A nanobody against a stress-response A/B barrel protein

A helical tryptophan, with acidic side chains close by, is the landmark of this site on the stress-response A/B barrel domain-containing protein from Actinomycetes. The binder is a nanobody, and each mutant is compared with its parent, the best design so far. All structures and binding effects are computed rather than measured, and may be mistaken.

Target sequence: MIYHGNRFTFRPGVPREQLDQALESLRNQGRAIPSVRSFVVGRDHGGEFEWGATFVIDDLDGYWEYLVHPSHLHTDRVGLPLVDRFESFDITDDPDPEFGAKVAALHRRRFESDPELTALITGLGSYTGSGAPAPRQG

Starting nanobody, numbered sequentially rather than by an antibody scheme: DVQLQESGGGLVQAGGSLRLSCAASGSISSLEIMGWWRQAPGKEREFVARILKSGSTKLADSVKGRFTISIDSAENTLALQMNRLKPEDTAVYYCFAIRGREYWGQGTQVTVSS

At the outset, the binder's Glu32 in CDR1 lies against that tryptophan, Trp64. CDR2 meets the target's acidic Asp58, Asp61 and Glu65, CDR3 covers its Pro70, and framework Phe47 rests on its Pro34.

E32L, in CDR1, is predicted to be strongly deleterious. The glutamate hydrogen-bonds to the target's Trp64 and forms a salt bridge with its Arg109. Leucine can do neither, which may be why the mutant cannot be placed reliably.

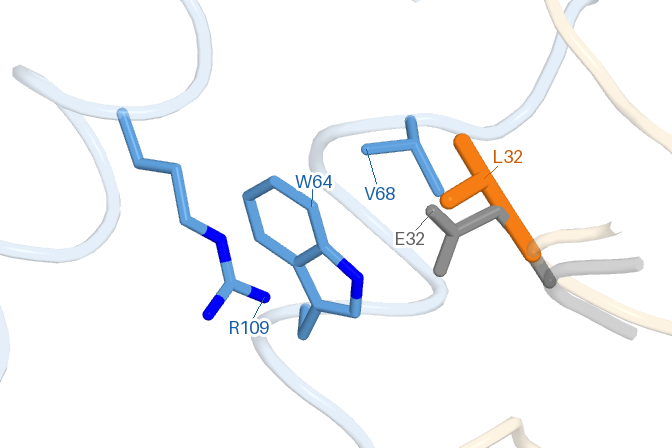
E32L beside Trp64, Val68 and Arg109, with the old side chain gray, the new one orange and target residues blue. Only one of the repeated predictions is pictured each time, with dashes for its possible hydrogen bonds; the discussion ignores those that don't recur across predictions.

With S54W and K58G in CDR2, predicted binding is much weaker. Trp54 keeps serine's hydrogen bond to the target's Asp61 and adds packing there and on Trp64. Glycine, however, gives up lysine's salt bridge to target Asp58 and its contact with Pro34 and Ser35, and the binder's Arg50 loses its hydrogen bond to Ser35. These losses may outweigh the new packing.

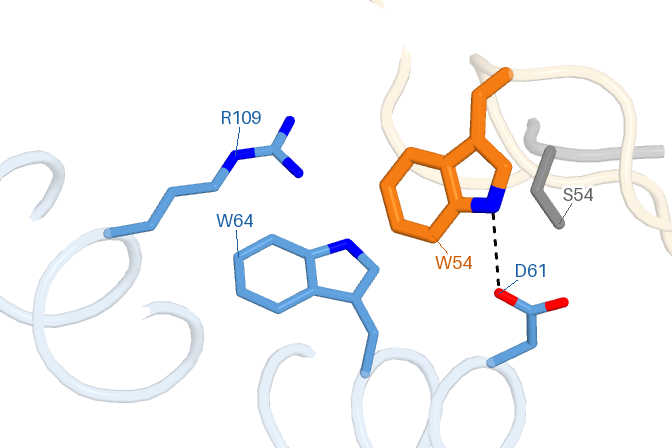
S54W with the target's Asp61, Trp64 and Arg109.

The mutant combining S30D in CDR1 with G100R in CDR3 outperforms the parent in silico, and both mutations are kept. Neither original residue holds a lasting contact, nor does Asp30. Arg100 forms salt bridges with the target's Asp114 and Glu116, despite approaching the positive Arg77. These bridges are a plausible source of the gain, although the mutations are not tested separately.

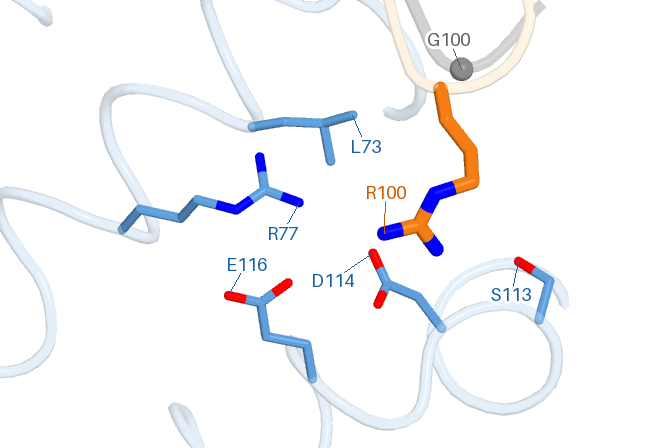
G100R with the target's Arg77, Asp114 and Glu116.

K58L with the reversion R100G is predicted to impair binding. Leu58 still touches the target's Pro34 but cannot pair with Asp58, while Gly100 abandons Asp114 and Glu116 and only grazes Pro70 and Leu73. The binder's Glu32 recovers a lapsed salt bridge to target Arg109, apparently too little to offset the missing positive charges.

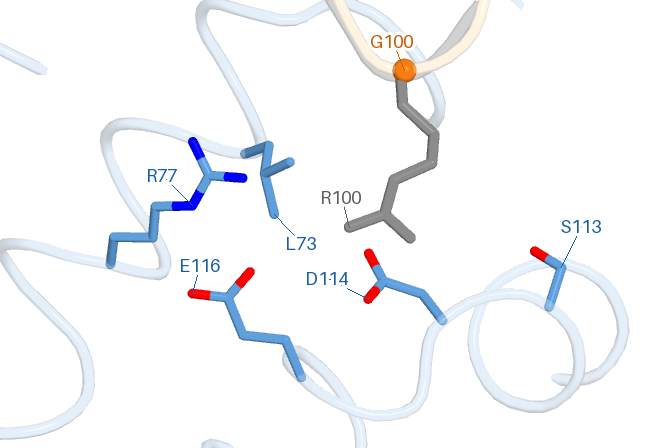
R100G with the target's Leu73, Asp114 and Glu116.

I98V, in CDR3, is predicted to be beneficial and joins the parent. Valine, one carbon smaller but still branched and nonpolar, sits against the target's Pro70 as isoleucine does. The binder's Arg100 loses both its close approach to target Arg77 and its bridge to Glu116. The contacts offer no clear explanation for the gain.

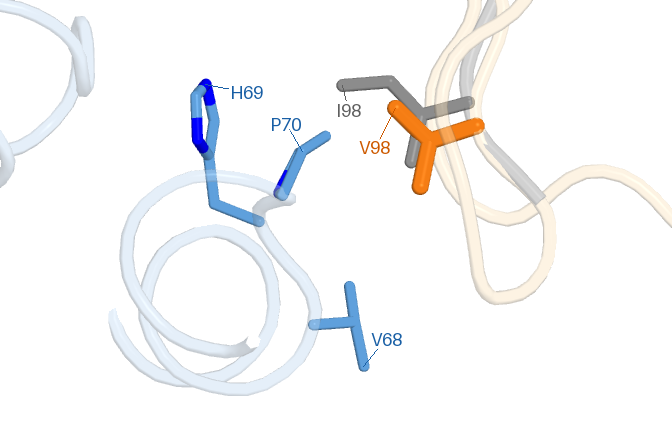
I98V with the target's Val68, His69 and Pro70.

Pairing I33G in CDR1 with F96L in CDR3 makes predicted binding far weaker. Ile33 lies across the target's Glu65, Val68 and His69; glycine loses that packing, and the nanobody shifts. Position 96 has no persistent target contact with either side chain, so any contribution from it is probably indirect.

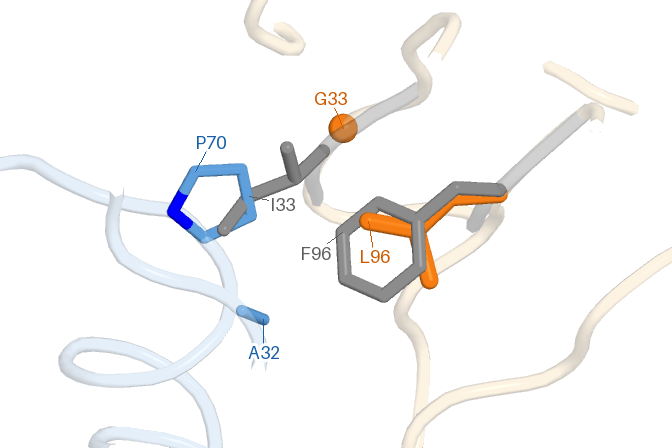
I33G and F96L with the target's Ala32 and Pro70, the parent overlaid on the mutant's pose.

L52N in CDR2 and E102A in CDR3 are together predicted to be highly deleterious. In the parent, Leu52 leans on the target's Asp61 and Glu65, and Glu102 on its Pro70. The mutant finds no dependable orientation, perhaps because polar asparagine and short alanine cover these surfaces poorly.

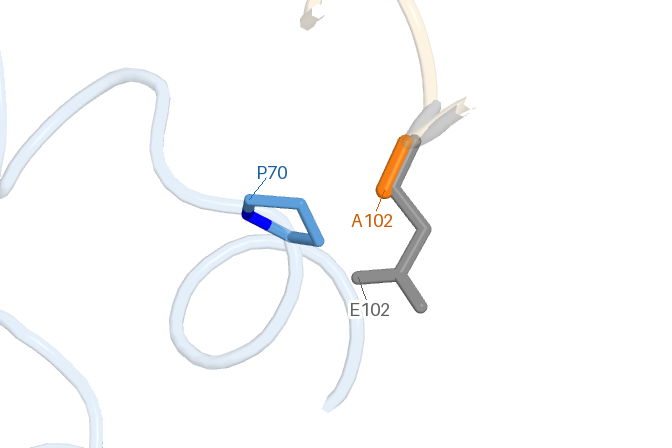
E102A by the target's Pro70, drawn in the parent's pose.

A mutant carrying I33L and, in CDR2, S56A underperforms badly in silico. Ala56 preserves serine's contact with the target's Asp61, but Leu33 leaves its Val68 and His69 and merely brushes Glu65. Since leucine and isoleucine are isomers, this suggests that branching matters at position 33, though loss of the serine hydroxyl may contribute.

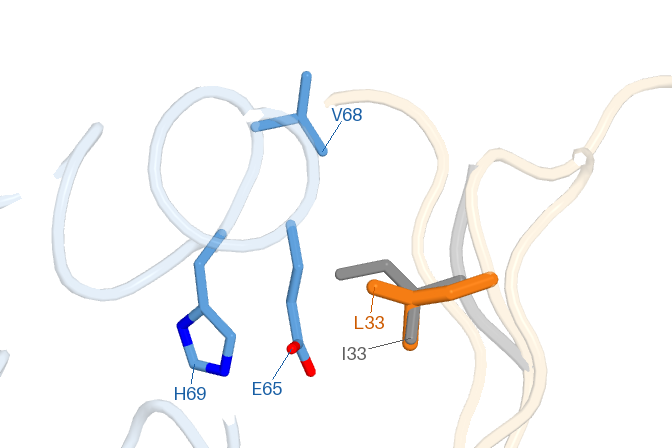
I33L with the target's Glu65, Val68 and His69.

I33P with S54G is predicted to impair binding severely, and no convincing complex emerges. The parent's Ser54 only skims the target's Asp61, whereas Ile33 fits against Glu65, Val68 and His69. Proline could disturb both that fit and the CDR1 backbone, while glycine could loosen CDR2.

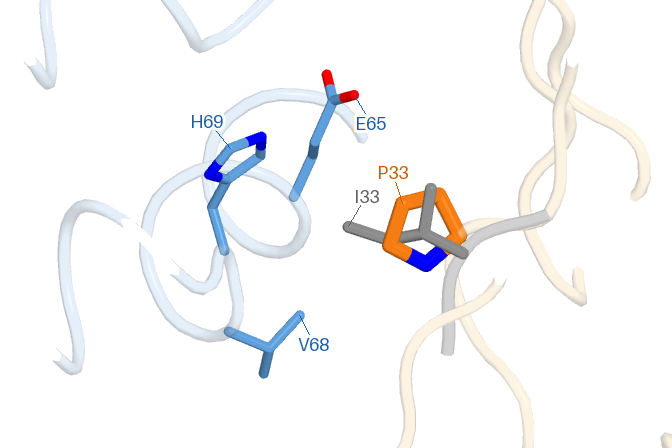
I33P with the target's Glu65, Val68 and His69, drawn in the parent's pose.

For E102L alone, predicted binding is much weaker. The glutamate rests on the target's Pro70, a surface that might seem to suit leucine, yet the mutant's placement becomes uncertain. That contact does not explain the loss; glutamate's charge or its influence on the loop may matter.

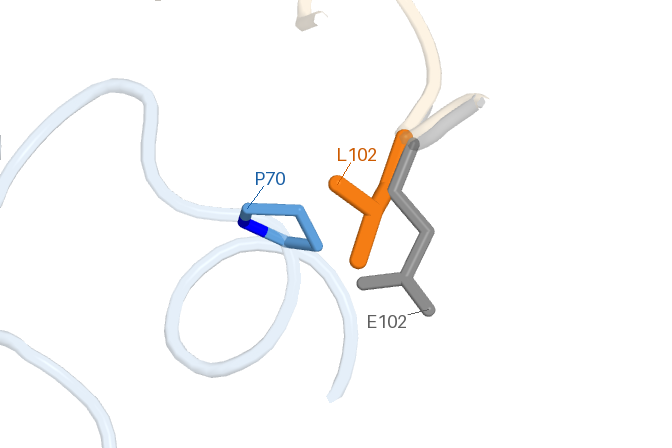
E102L by the target's Pro70, drawn in the parent's pose.

L52Y underperforms the parent by a wide margin in silico. Leucine fits against the target's Asp61 and Glu65, whereas the tyrosine mutant has no well-defined binding mode. A rigid aromatic ring may be too bulky so close to the helix.

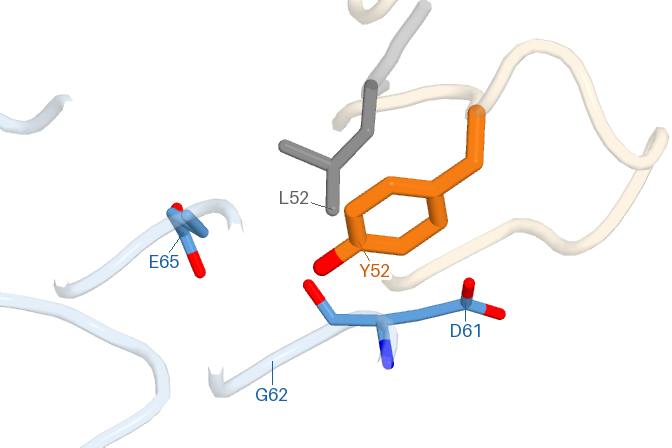
L52Y with the target's Asp61, Gly62 and Glu65.

E32R combined with R50P in CDR2 is predicted to be strongly deleterious, leaving no trustworthy arrangement. Arg32 would bring positive charge toward the target's Arg109, formerly glutamate's partner. Proline cannot reproduce Arg50's salt bridge to target Glu65 or its hydrogen bond to Ser35, and may distort the backbone. Either mutation could be responsible.

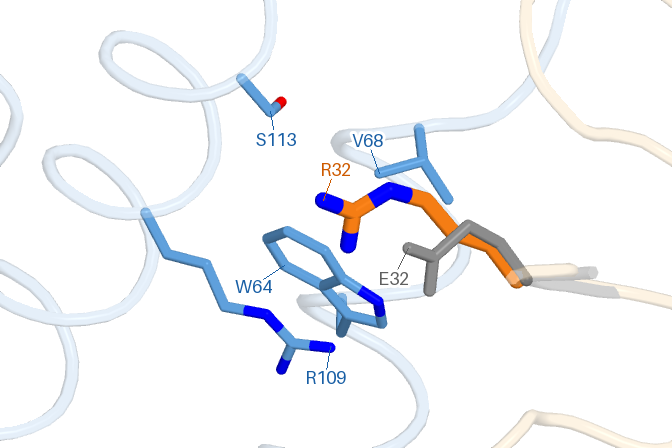
E32R with the target's Trp64, Val68 and Arg109, drawn in the parent's pose.

I33A and R100K together are predicted to impair binding greatly, and the complex cannot be modelled with confidence. Alanine is probably too short to replace isoleucine against the target's Glu65, Val68 and His69. Lysine retains the positive charge but might miss the hydrogen bond that Arg100 makes in this parent to the backbone of target Ser113.

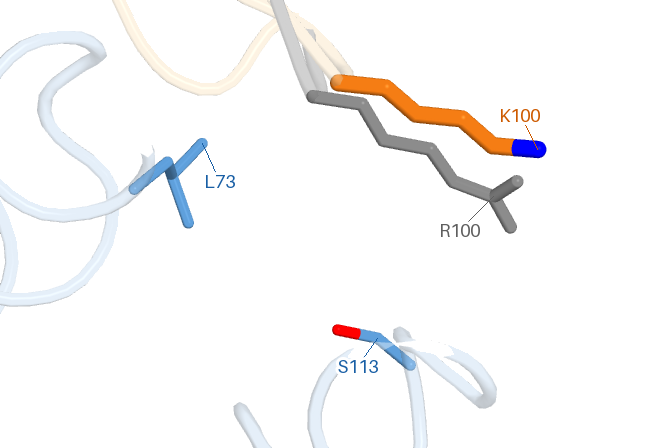
R100K with the target's Leu73 and Ser113, drawn in the parent's pose.

When K58L and R100G recur in the parent containing Val98, predicted binding is far weaker. The nanobody moves: position 58 leaves the target's Pro34 and Asp58 for Trp64 and Ser113, and position 100 trades Ser113 for a backbone hydrogen bond to His74. The positive side chains may therefore help to set the orientation.

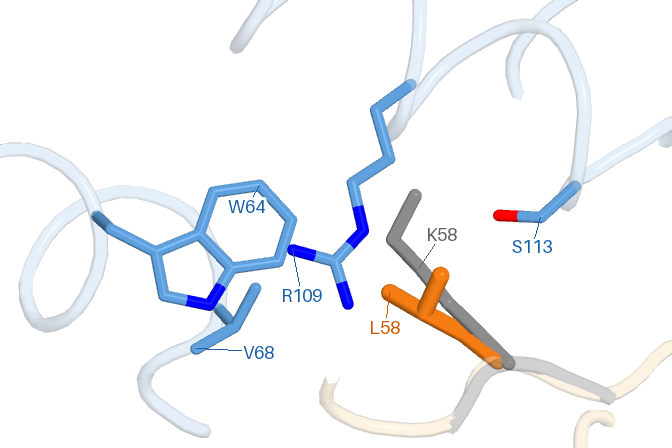
K58L with the target's Trp64 and Ser113, the parent overlaid on the mutant's pose.

L52M is predicted to be deleterious. Methionine keeps leucine's contact with the target's Glu65 but exchanges Asp61 for Trp64. The penalty is smaller than with tyrosine, suggesting that a flexible chain is easier to accommodate than a ring, while compact leucine fits better than either.

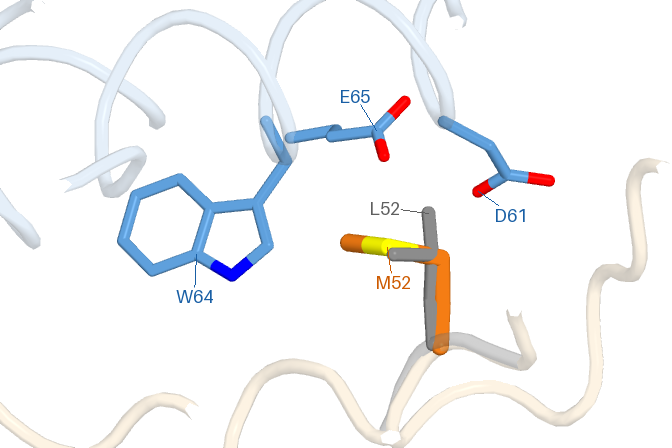
L52M with the target's Asp61, Trp64 and Glu65.

S29D in CDR1 with R101N in CDR3 is predicted to improve binding, and this mutant becomes the parent. Position 29 has no stable target contact before or after. Arg101 has none either, and Asn101 only grazes the target's Pro70 and Arg77. Neighbouring Arg100, however, settles on target Leu73 and regains its bridge to Glu116, again approaching Arg77. Removing an adjacent positive charge may permit this, although a role for Asp29 cannot be excluded.

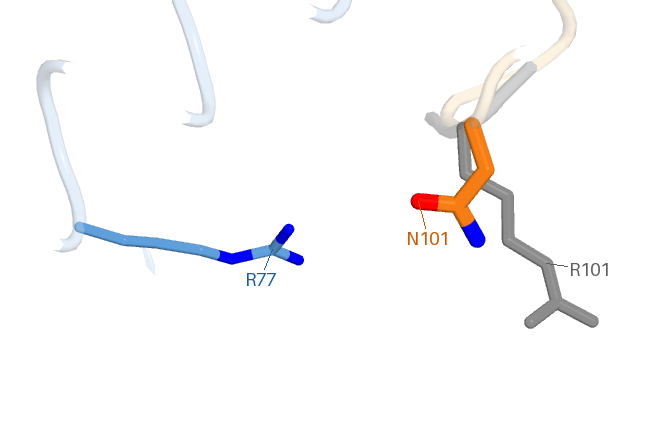
R101N with the target's Arg77.

The mutant with E32R and N101Q underperforms markedly in silico and has no reliable placement. Glu32 hydrogen-bonds to the target's Trp64 and lies against it and Val68, and arginine's side chain cannot accept such a bond. Asn101 makes only glancing contact, so the charge reversal is the likelier cause, though it is never tested alone.

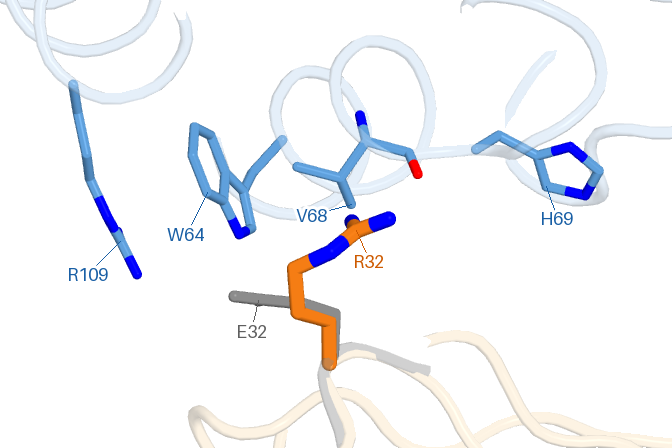
E32R with the target's Trp64, Val68, His69 and Arg109, drawn in the parent's pose.

The best design carries S29D, S30D, I98V, G100R and R101N. Its predicted binding is far stronger than that of the starting nanobody, and its interface is modelled with confidence.

Final sequence: DVQLQESGGGLVQAGGSLRLSCAASGSIDDLEIMGWWRQAPGKEREFVARILKSGSTKLADSVKGRFTISIDSAENTLALQMNRLKPEDTAVYYCFAVRRNEYWGQGTQVTVSS

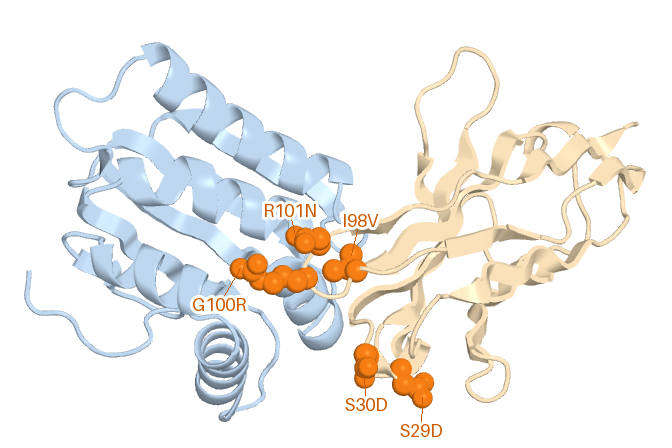
The final complex, with the target pale blue, the binder pale orange and side chains that differ from the start as orange spheres.

For this target, the predictions favor closely fitted aliphatic side chains surrounded by complementary charges. On the binder, that means isoleucine at 33 against the target's Glu65, Val68 and His69, leucine at 52 against Asp61 and Glu65, and valine at 98 with glutamate at 102 over Pro70. Framework Trp37 and Phe47 cover the target's Ala32 and Pro34, but are never varied.

The preferred polar groups on the binder are a carboxylate at 32 for the target's Trp64, and long positive side chains at 50 for Glu65, at 58 for Asp58, and at 100 for Asp114 and Glu116, perhaps helped by a neutral residue at 101. Much of this rests on paired mutations. The predictions argue against removing the charges at 32, 50, 58 and 100, shortening or reshaping Ile33, enlarging Leu52, and making Glu102 nonpolar merely because it touches a nonpolar surface.